# Nanobody side chains at the interface with a MarR family regulator

The target is a bacterial protein annotated as a MarR family transcriptional regulator, and the sequence here may be just one domain of it. The site combines a loop carrying histidine and tryptophan, nearby lysines, and a patch of acidic residues on helices.

Target sequence: MAVKIARIYDAKEEKGVRVLTDRVWPRGVSKEDANLDHWLKEVAPTSDLRKWFNHDPQLFGAFKEKYEKELRENDDQKEAFEELKQIVKESKQDVLLLFAAKDTEHNQAVILKDLLDNQ

Starting nanobody (VHH): EVQLVESGGGLVQPGRSLTLSCAASGFTVSDKDMGWYRQAPGKQRELVAAIYFGGPEYADSVKGRFTISRDNAKNSIYLQMNSLRPEDTALYYCARIQNPISLAVSVWGQGTQVTVSS

Predicted starting complex, target first:
């Protein structure tokens, strides 16, 4: 099994343990269509960090460093990331990290996958 | 420090009503998914009612009888329990829900006992 990432709007038929990693529910997606196994809203970047990043690819390196610091130091995010690690460790299926952002290369799910692959 | 403190439990006769209260400290209830769970003797703890993104949700066994509500000014949630039955007898817990799909809980209260008996 593997950790995969996908945009929630493009992943309706993707199989596996489906984990939404956004803090806010994606617009236009019903609970039925999302078909989530988990919603780990607290694993997402803080609202302040996401606003600062503002989807700017030139900031992604700094965003990654700041987000990784949040995951180590913010109690709620740390706890949610520990839950995510446990889901991956115990899963017999692929784990699909879902996100809403249009930029499929510069988002929090990319960072989470990298962290999970390198542990 | 994050805490949840329940109150309002007691002994009541079948058909009567009770209101449970849960006061939160260390965080703001309006920012979080919150719920009430219960555990009857010899049974697993189960979700009774929750306030999520899309509004309140209820276990089938309590729909139409129980109402969850939130008072942001008092940083509290409530469970109005009407038409109580003996099978509602349980230890009732306030909870902050971490994962609204799996129902994993990040913070539990200490619980308040509700006993429904003639």
């Amino acid at each position: 099994m593997a950790v995969k990432i996908a945009r929630i709007y493009d992943a309706k038929e993707e199989k596996g343990v489906r984990v939404l990693t956004d803090r806010v529910w994606p617009r236009g997606v019903s609970k039925e269509d999302a078909n989530l196994d988990h919603w780990l809203k607290e694993v997402a970047p803080t609202s302040d960090l996401r606003k600062w990043f503002n989807h700017d690819p030139q900031l992604f390196g700094a965003f990654k460093e700041k987000y990784e610091k949040e995951l180590r130091e913010n109690d709620d995010q740390k706890e949610a990331f520990e839950e995510l690690k446990q889901i991956v460790k115990e899963s017999k299926q692929d784990v699909l990290l879902l996100f809403a952002a249009k930029d499929t290369e510069h988002n929090q799910a990319v960072i989470l996958k990298d962290l999970l692959d390198n542990q | 420090e994050v805490q949840l403190v329940e109150s309002g439990g007691g002994l009541v006769q079948p058909g009567r009503s009770l209101t449970l209260s849960c006061a939160a400290s260390g965080f703001t209830v309006s920012d979080k998914d919150m719920g009430w769970y219960r555990q009857a003797p010899g049974k697993q703890r189960e979700l009774v009612a929750a306030i999520y993104f899309g509004g309140p949700e209820y276990a089938d066994s309590v729909k139409g009888r129980f109402t969850i509500s939130r008072d942001n000014a008092k940083n509290s949630i409530y469970l109005q329990m009407n038409s109580l039955r003996p099978e509602d007898t349980a230890l009732y817990y306030c909870a902050r829900i971490q994962n609204p799909i799996s129902l994993a809980v990040s913070v539990w209260g200490q619980g308040t006992q509700v006993t429904v008996s003639s």

Numbering runs sequentially along each chain and follows no antibody scheme. All structures and binding changes below come from computer prediction, with nothing measured at the bench.

In the starting model, binder CDR3 residues N99, P100 and I101 lie along the target loop from L36 to L40. Binder K32 and R96 face the acidic patch, while binder D33 and E57 pair with target K41 and K31, respectively. Each round makes replacements in the best design so far, called the template, and is compared with it.

## CDR3 along the target loop and acidic patch

Round 1 is A104->R, at a CDR3 alanine that only grazes target E83. Computed binding goes up, and R104 enters the template. The arginine lies against E83 and forms a salt bridge with it, while binder Q98 loses its contact with target E79 and its hydrogen bond to E83. A long, positive side chain probably makes use of an acid that alanine can hardly reach.

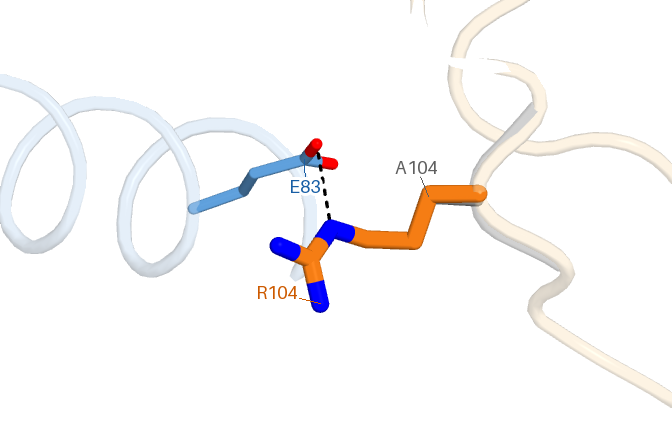
Binder A104->R beside target E83, with the old side chain in gray, the new one in orange and the target in blue. These views use one predicted model apiece and draw its polar contacts as dashes; the discussion ignores those that don't recur across predictions.

Round 2 makes the replacement I101->N. This CDR3 isoleucine rests against target L36, D37, H38 and W39. Computed binding drops sharply, so I101 stays. The variant cannot be placed on the target reliably, which leaves its contacts unknown. A reasonable inference is that the loop suits isoleucine's shape and nonpolar surface, whereas an amide is costly to take out of water.

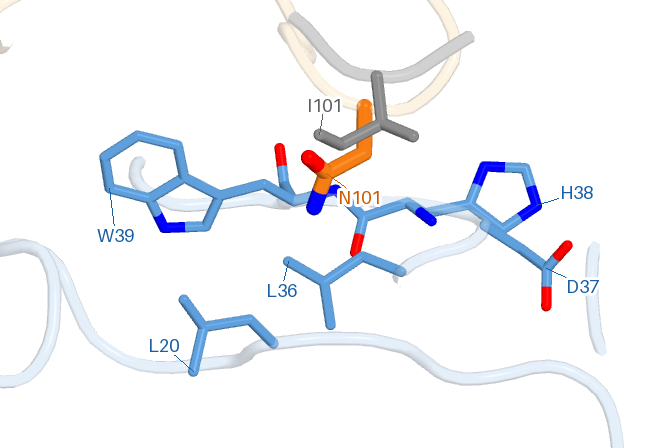
Binder I101->N, laid onto the template's pose, with target L20, L36, D37, H38 and W39.

Round 3 tries S106->R, where the CDR3 serine makes only glancing contact with target E79. The replacement is computed to be favorable and is carried forward. R106 forms salt bridges with target E42 and D76 and lies against D76 and E79. Around it, binder R96 takes over from binder K32 in pairing with E42, and binder Q98 regains its hydrogen bond to target E83. The likely benefit is a positive charge with enough reach to enter the acidic cluster.

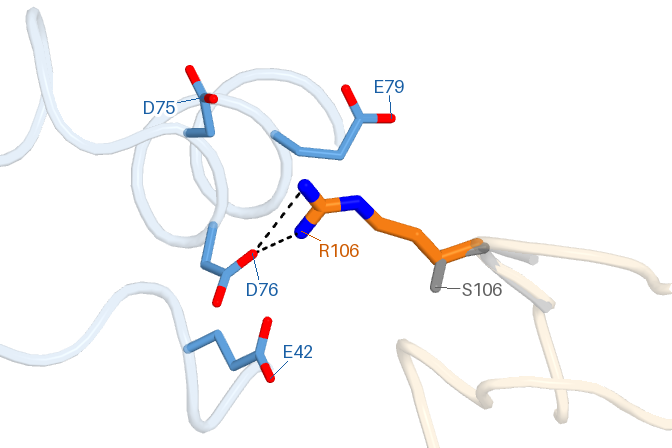
Binder S106->R among target E42, D75, D76 and E79.

In round 4 the replacement is N99->H. The asparagine hydrogen bonds to target H38, E83 and the backbone of W39, and it sits against H38 and L40. The result is a large fall in computed binding, and the template keeps N99. No dependable complex is predicted. Histidine can also form hydrogen bonds, but its bulkier ring probably cannot reproduce the geometry of the small amide.

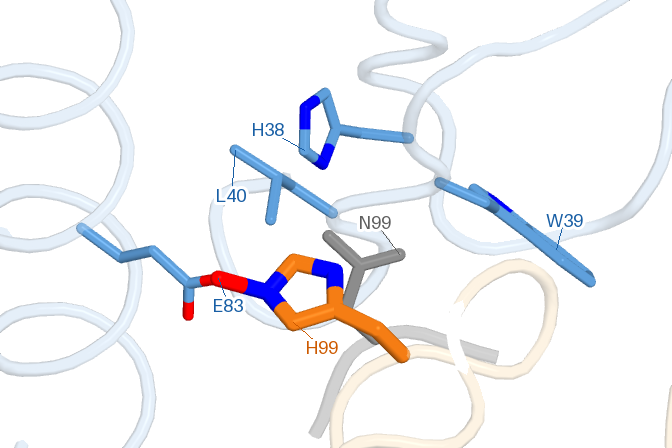
Binder N99->H with target H38, W39, L40 and E83.

Round 5 combines I101->L + R106->T. In the template, I101 covers the target loop from L36 to W39, while R106 pairs with target E42 and D76 and leans on E79. Together they are computed to be strongly unfavorable, and neither is kept. The binding arrangement is too uncertain to read contacts from. Leucine branches differently from isoleucine, and threonine lacks arginine's charge and length, so either or both could be responsible.

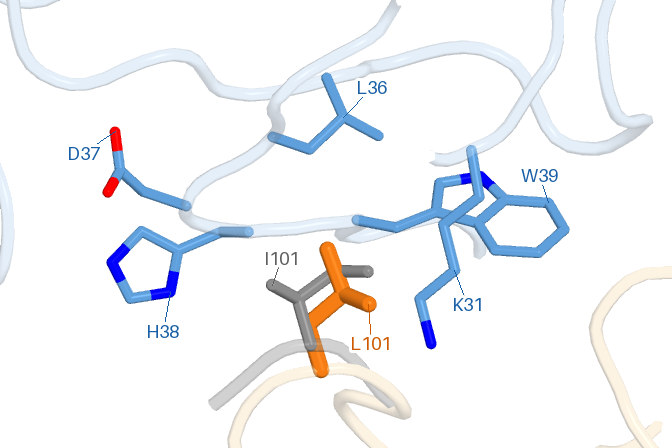
Binder I101->L with target K31, L36, D37, H38 and W39.

## The charged contacts around the loop

Round 6 pairs E57->P + R106->N. By now E57, in CDR2, only brushes target K31, while R106 has its salt bridges to target E42 and D76. Computed binding goes down, leaving the template as it is. P57 makes no lasting contact, and N106 touches and hydrogen bonds to target E79. Target E42 switches from binder R96 back to binder K32, and binder Q98 loses its bond to target E83. The missing positive charge is a plausible cause, though the proline's effect cannot be separated from it.

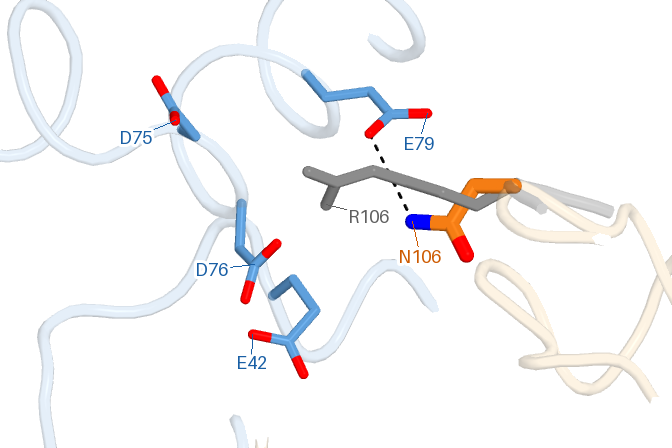
Binder R106->N near target E42, D75, D76 and E79.

Round 7 changes that same acid-facing arginine alone, with R106->Y. This is computed to be unfavorable, so R106 remains. Tyrosine rests on target E79 but cannot form the salt bridges to E42 and D76. Binder K32 again picks up E42, and binder Q98 again lets go of target E83. Bulk against E79 appears to be a poor substitute for charge.

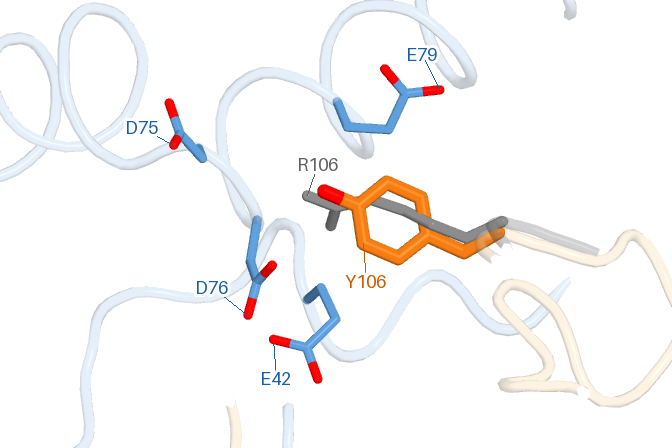
Binder R106->Y near target E42, D75, D76 and E79.

Round 8 moves to CDR1 with D33->G, at an aspartate that forms a salt bridge with target K41. Computed binding falls, and D33 is retained. Glycine has no stable contact with the target, although binder F53 now touches target K31. The loss probably reflects the removal of a well-placed carboxylate, and added backbone flexibility may contribute.

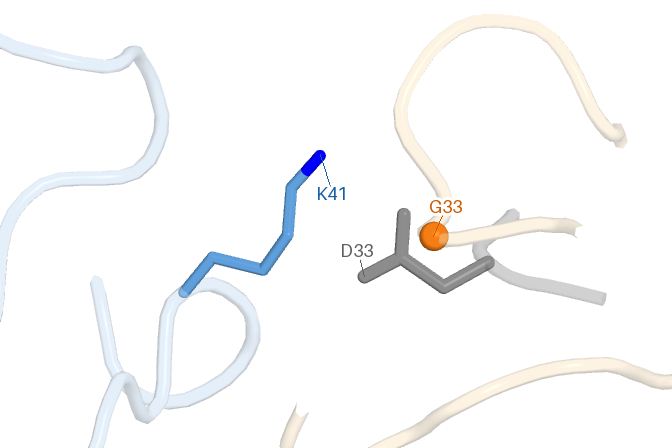
Binder D33->G opposite target K41.

Round 9 brings R96->S + P100->S, both in CDR3. R96 pairs with target E42 and D76, and P100 lies against target W39. Computed binding goes down steeply, so the template is unchanged. The prediction gives no trustworthy placement for this variant. It removes both a charge facing the acidic patch and a ring that stiffens CDR3, and this round cannot say how much each matters.

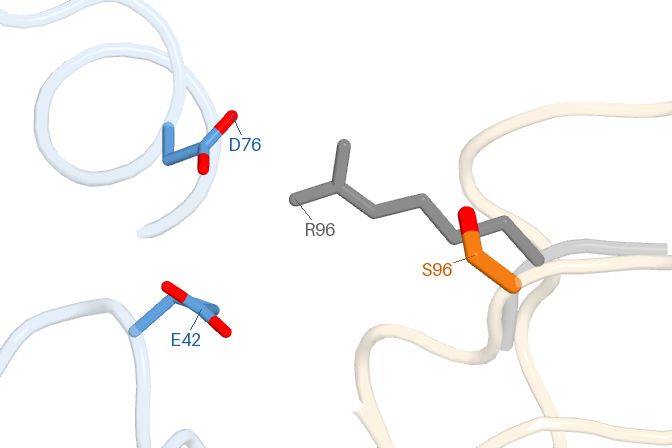
Binder R96->S with target E42 and D76.

Round 10 tests Q98->L, at a CDR3 glutamine that hydrogen bonds to target E83. The replacement is computed to be unfavorable and is dropped. Leucine settles against target A80 and E83 without that bond, and binder N99 loses its own hydrogen bond to E83. This suggests that Q98 supports a small polar network for which nonpolar contact does not compensate.

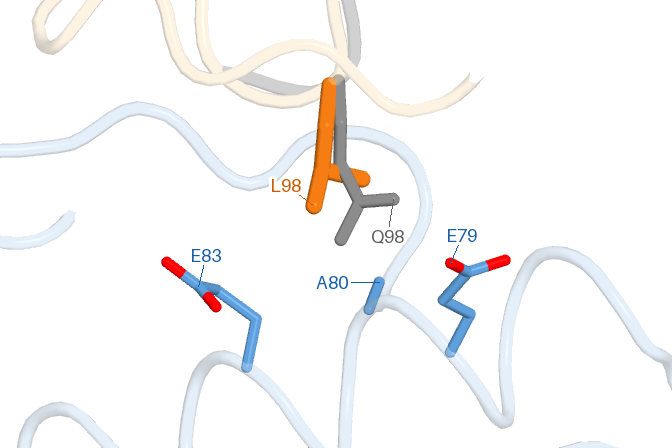
Binder Q98->L with target E79, A80 and E83.

## The surface around target W39 and K41

Round 11 introduces F53->E + S102->T. F53, in CDR2, lies against target W25 and W39, while S102, in CDR3, skims target D37, H38 and E83. Computed binding rises, and both replacements join the template. E53 has only marginal contact with target V24, as does T102 with target D37 and H38. These contacts do not explain the gain, and neither replacement can be credited alone.

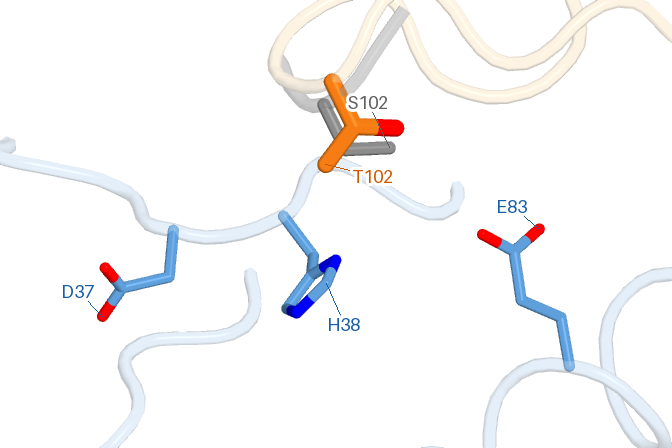
Binder S102->T near target D37, H38 and E83.

Round 12 is D33->E, which lengthens the CDR1 partner of target K41 by a methylene group. Computed binding goes down, and the template keeps aspartate. Glutamate still forms the salt bridge and also lies against K41, so the contacts offer no obvious cause. Perhaps the shorter side chain holds its charge in place with less strain or less loss of freedom.

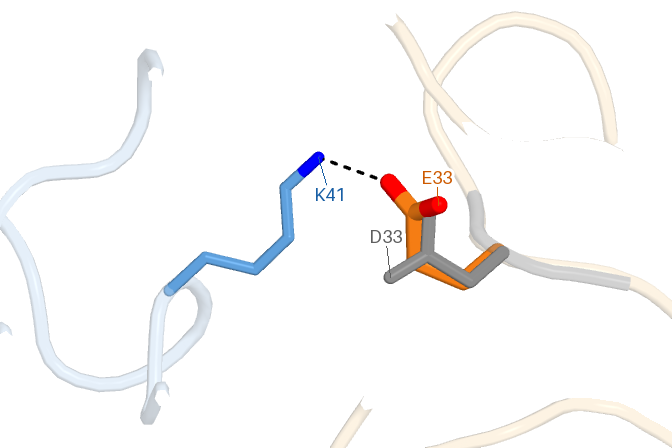
Binder D33->E opposite target K41.

Round 13 makes Y52->L, at a CDR2 position with no persistent target contact. The change is computed to be favorable, and L52 becomes part of the template. Leucine has no persistent contact either, but neighboring binder E53 now rests on target W39 and forms a salt bridge with target K41. The effect is probably indirect, with the smaller residue allowing E53 to settle toward the lysine.

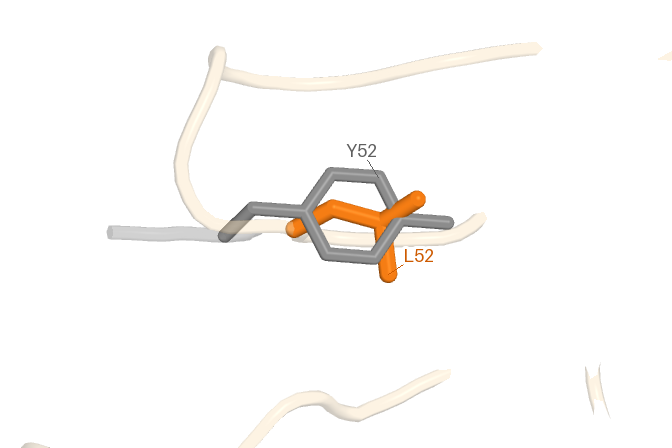
Binder Y52->L, with no target residue close enough to be drawn.

Round 14 tries P100->Y, at the CDR3 proline that sits against target W39. Computed binding falls a long way, so P100 stays. Tyrosine also contacts W39, and its backbone hydrogen bonds to that residue's backbone. Elsewhere, binder R106 gains close contact with target D76, and binder E53 loses its contact with W39. Proline's compact, rigid ring may shape CDR3 in a way that is worth more than the added hydrogen bond.

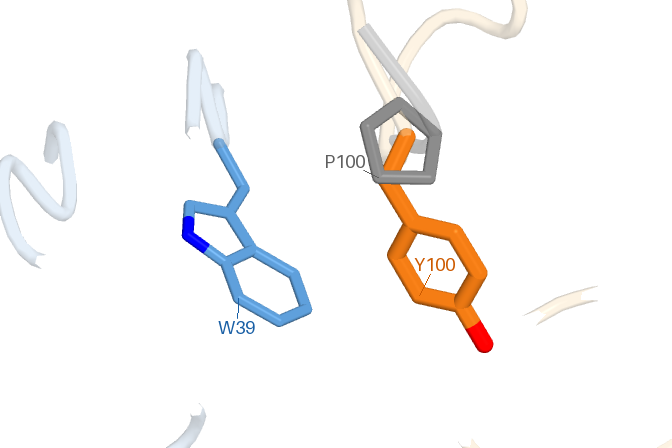
Binder P100->Y against target W39.

Round 15 combines D33->A + G54->K. D33 pairs with target K41, whereas G54, in CDR2, has no regular partner on the target. The pair is computed to be highly unfavorable and is not carried forward. A33 loses the salt bridge, while K54 lies on target W25 and hydrogen bonds to the backbone of target V29. Losing D33 probably contributes, given the other results at that position. Replacing glycine may also strain the CDR2 turn, but that is not tested separately.

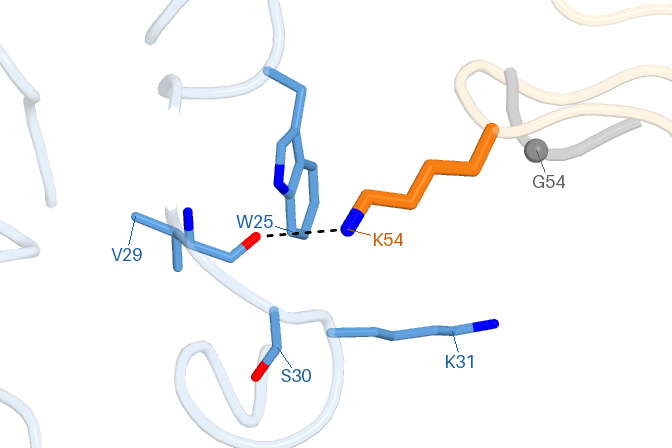
Binder G54->K with target W25, V29, S30 and K31.

## The base of CDR3

Round 16 is R96->N, at the arginine that forms salt bridges with target E42 and D76. There is a large drop in computed binding, and R96 is kept. Asparagine makes no sustained contact with the target. Binder K32 gains a salt bridge to target D76 and binder R106 gains one to target E79, but these apparently cannot make up for a long, positive side chain at position 96.

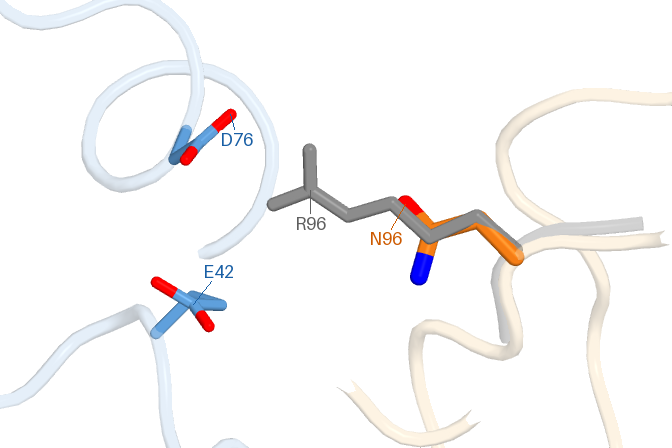
Binder R96->N with target E42 and D76.

## The interface as a whole

The highest-ranked design is the template from round 13, which carries Y52->L + F53->E + S102->T + A104->R + S106->R. Its computed binding is far above that of the starting nanobody, and its interface is predicted with confidence.

Final sequence: EVQLVESGGGLVQPGRSLTLSCAASGFTVSDKDMGWYRQAPGKQRELVAAILEGGPEYADSVKGRFTISRDNAKNSIYLQMNSLRPEDTALYYCARIQNPITLRVRVWGQGTQVTVSS

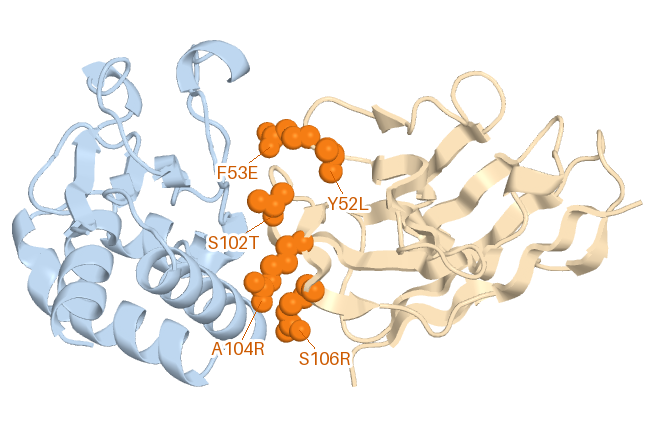
The whole final complex, with the target in pale blue, the binder in pale orange and the side chains that differ from the start as orange spheres.

Along the target loop from L36 to L40, the predictions favor a closely fitted CDR3: a small hydrogen-bonding amide at N99, a rigid proline at P100 and a branched, nonpolar isoleucine at I101. Every variant that alters this stretch has much lower computed binding, although some also carry another replacement.

Toward the acidic patch, they favor long, positive side chains. In the final model, binder R96 pairs with target E42 and D76, binder R106 pairs with D76 and rests on target E79, and binder R104 lies against target E83. Binder Q98 adds hydrogen bonds to E83 and the backbone of E79. Toward target K41, the preferred charge is negative, supplied by binder D33 and E53. Binder L52 seems to help indirectly, while the contribution of T102 is unresolved.

The predictions argue against reshaping binder positions 99 to 101, putting neutral residues at 96 or 106, trading the amide at 98 for leucine, or shortening or lengthening the aspartate at 33. Extra contacts alone do not reliably raise computed binding here, so the better guide is to match each part of the site in charge, reach and shape.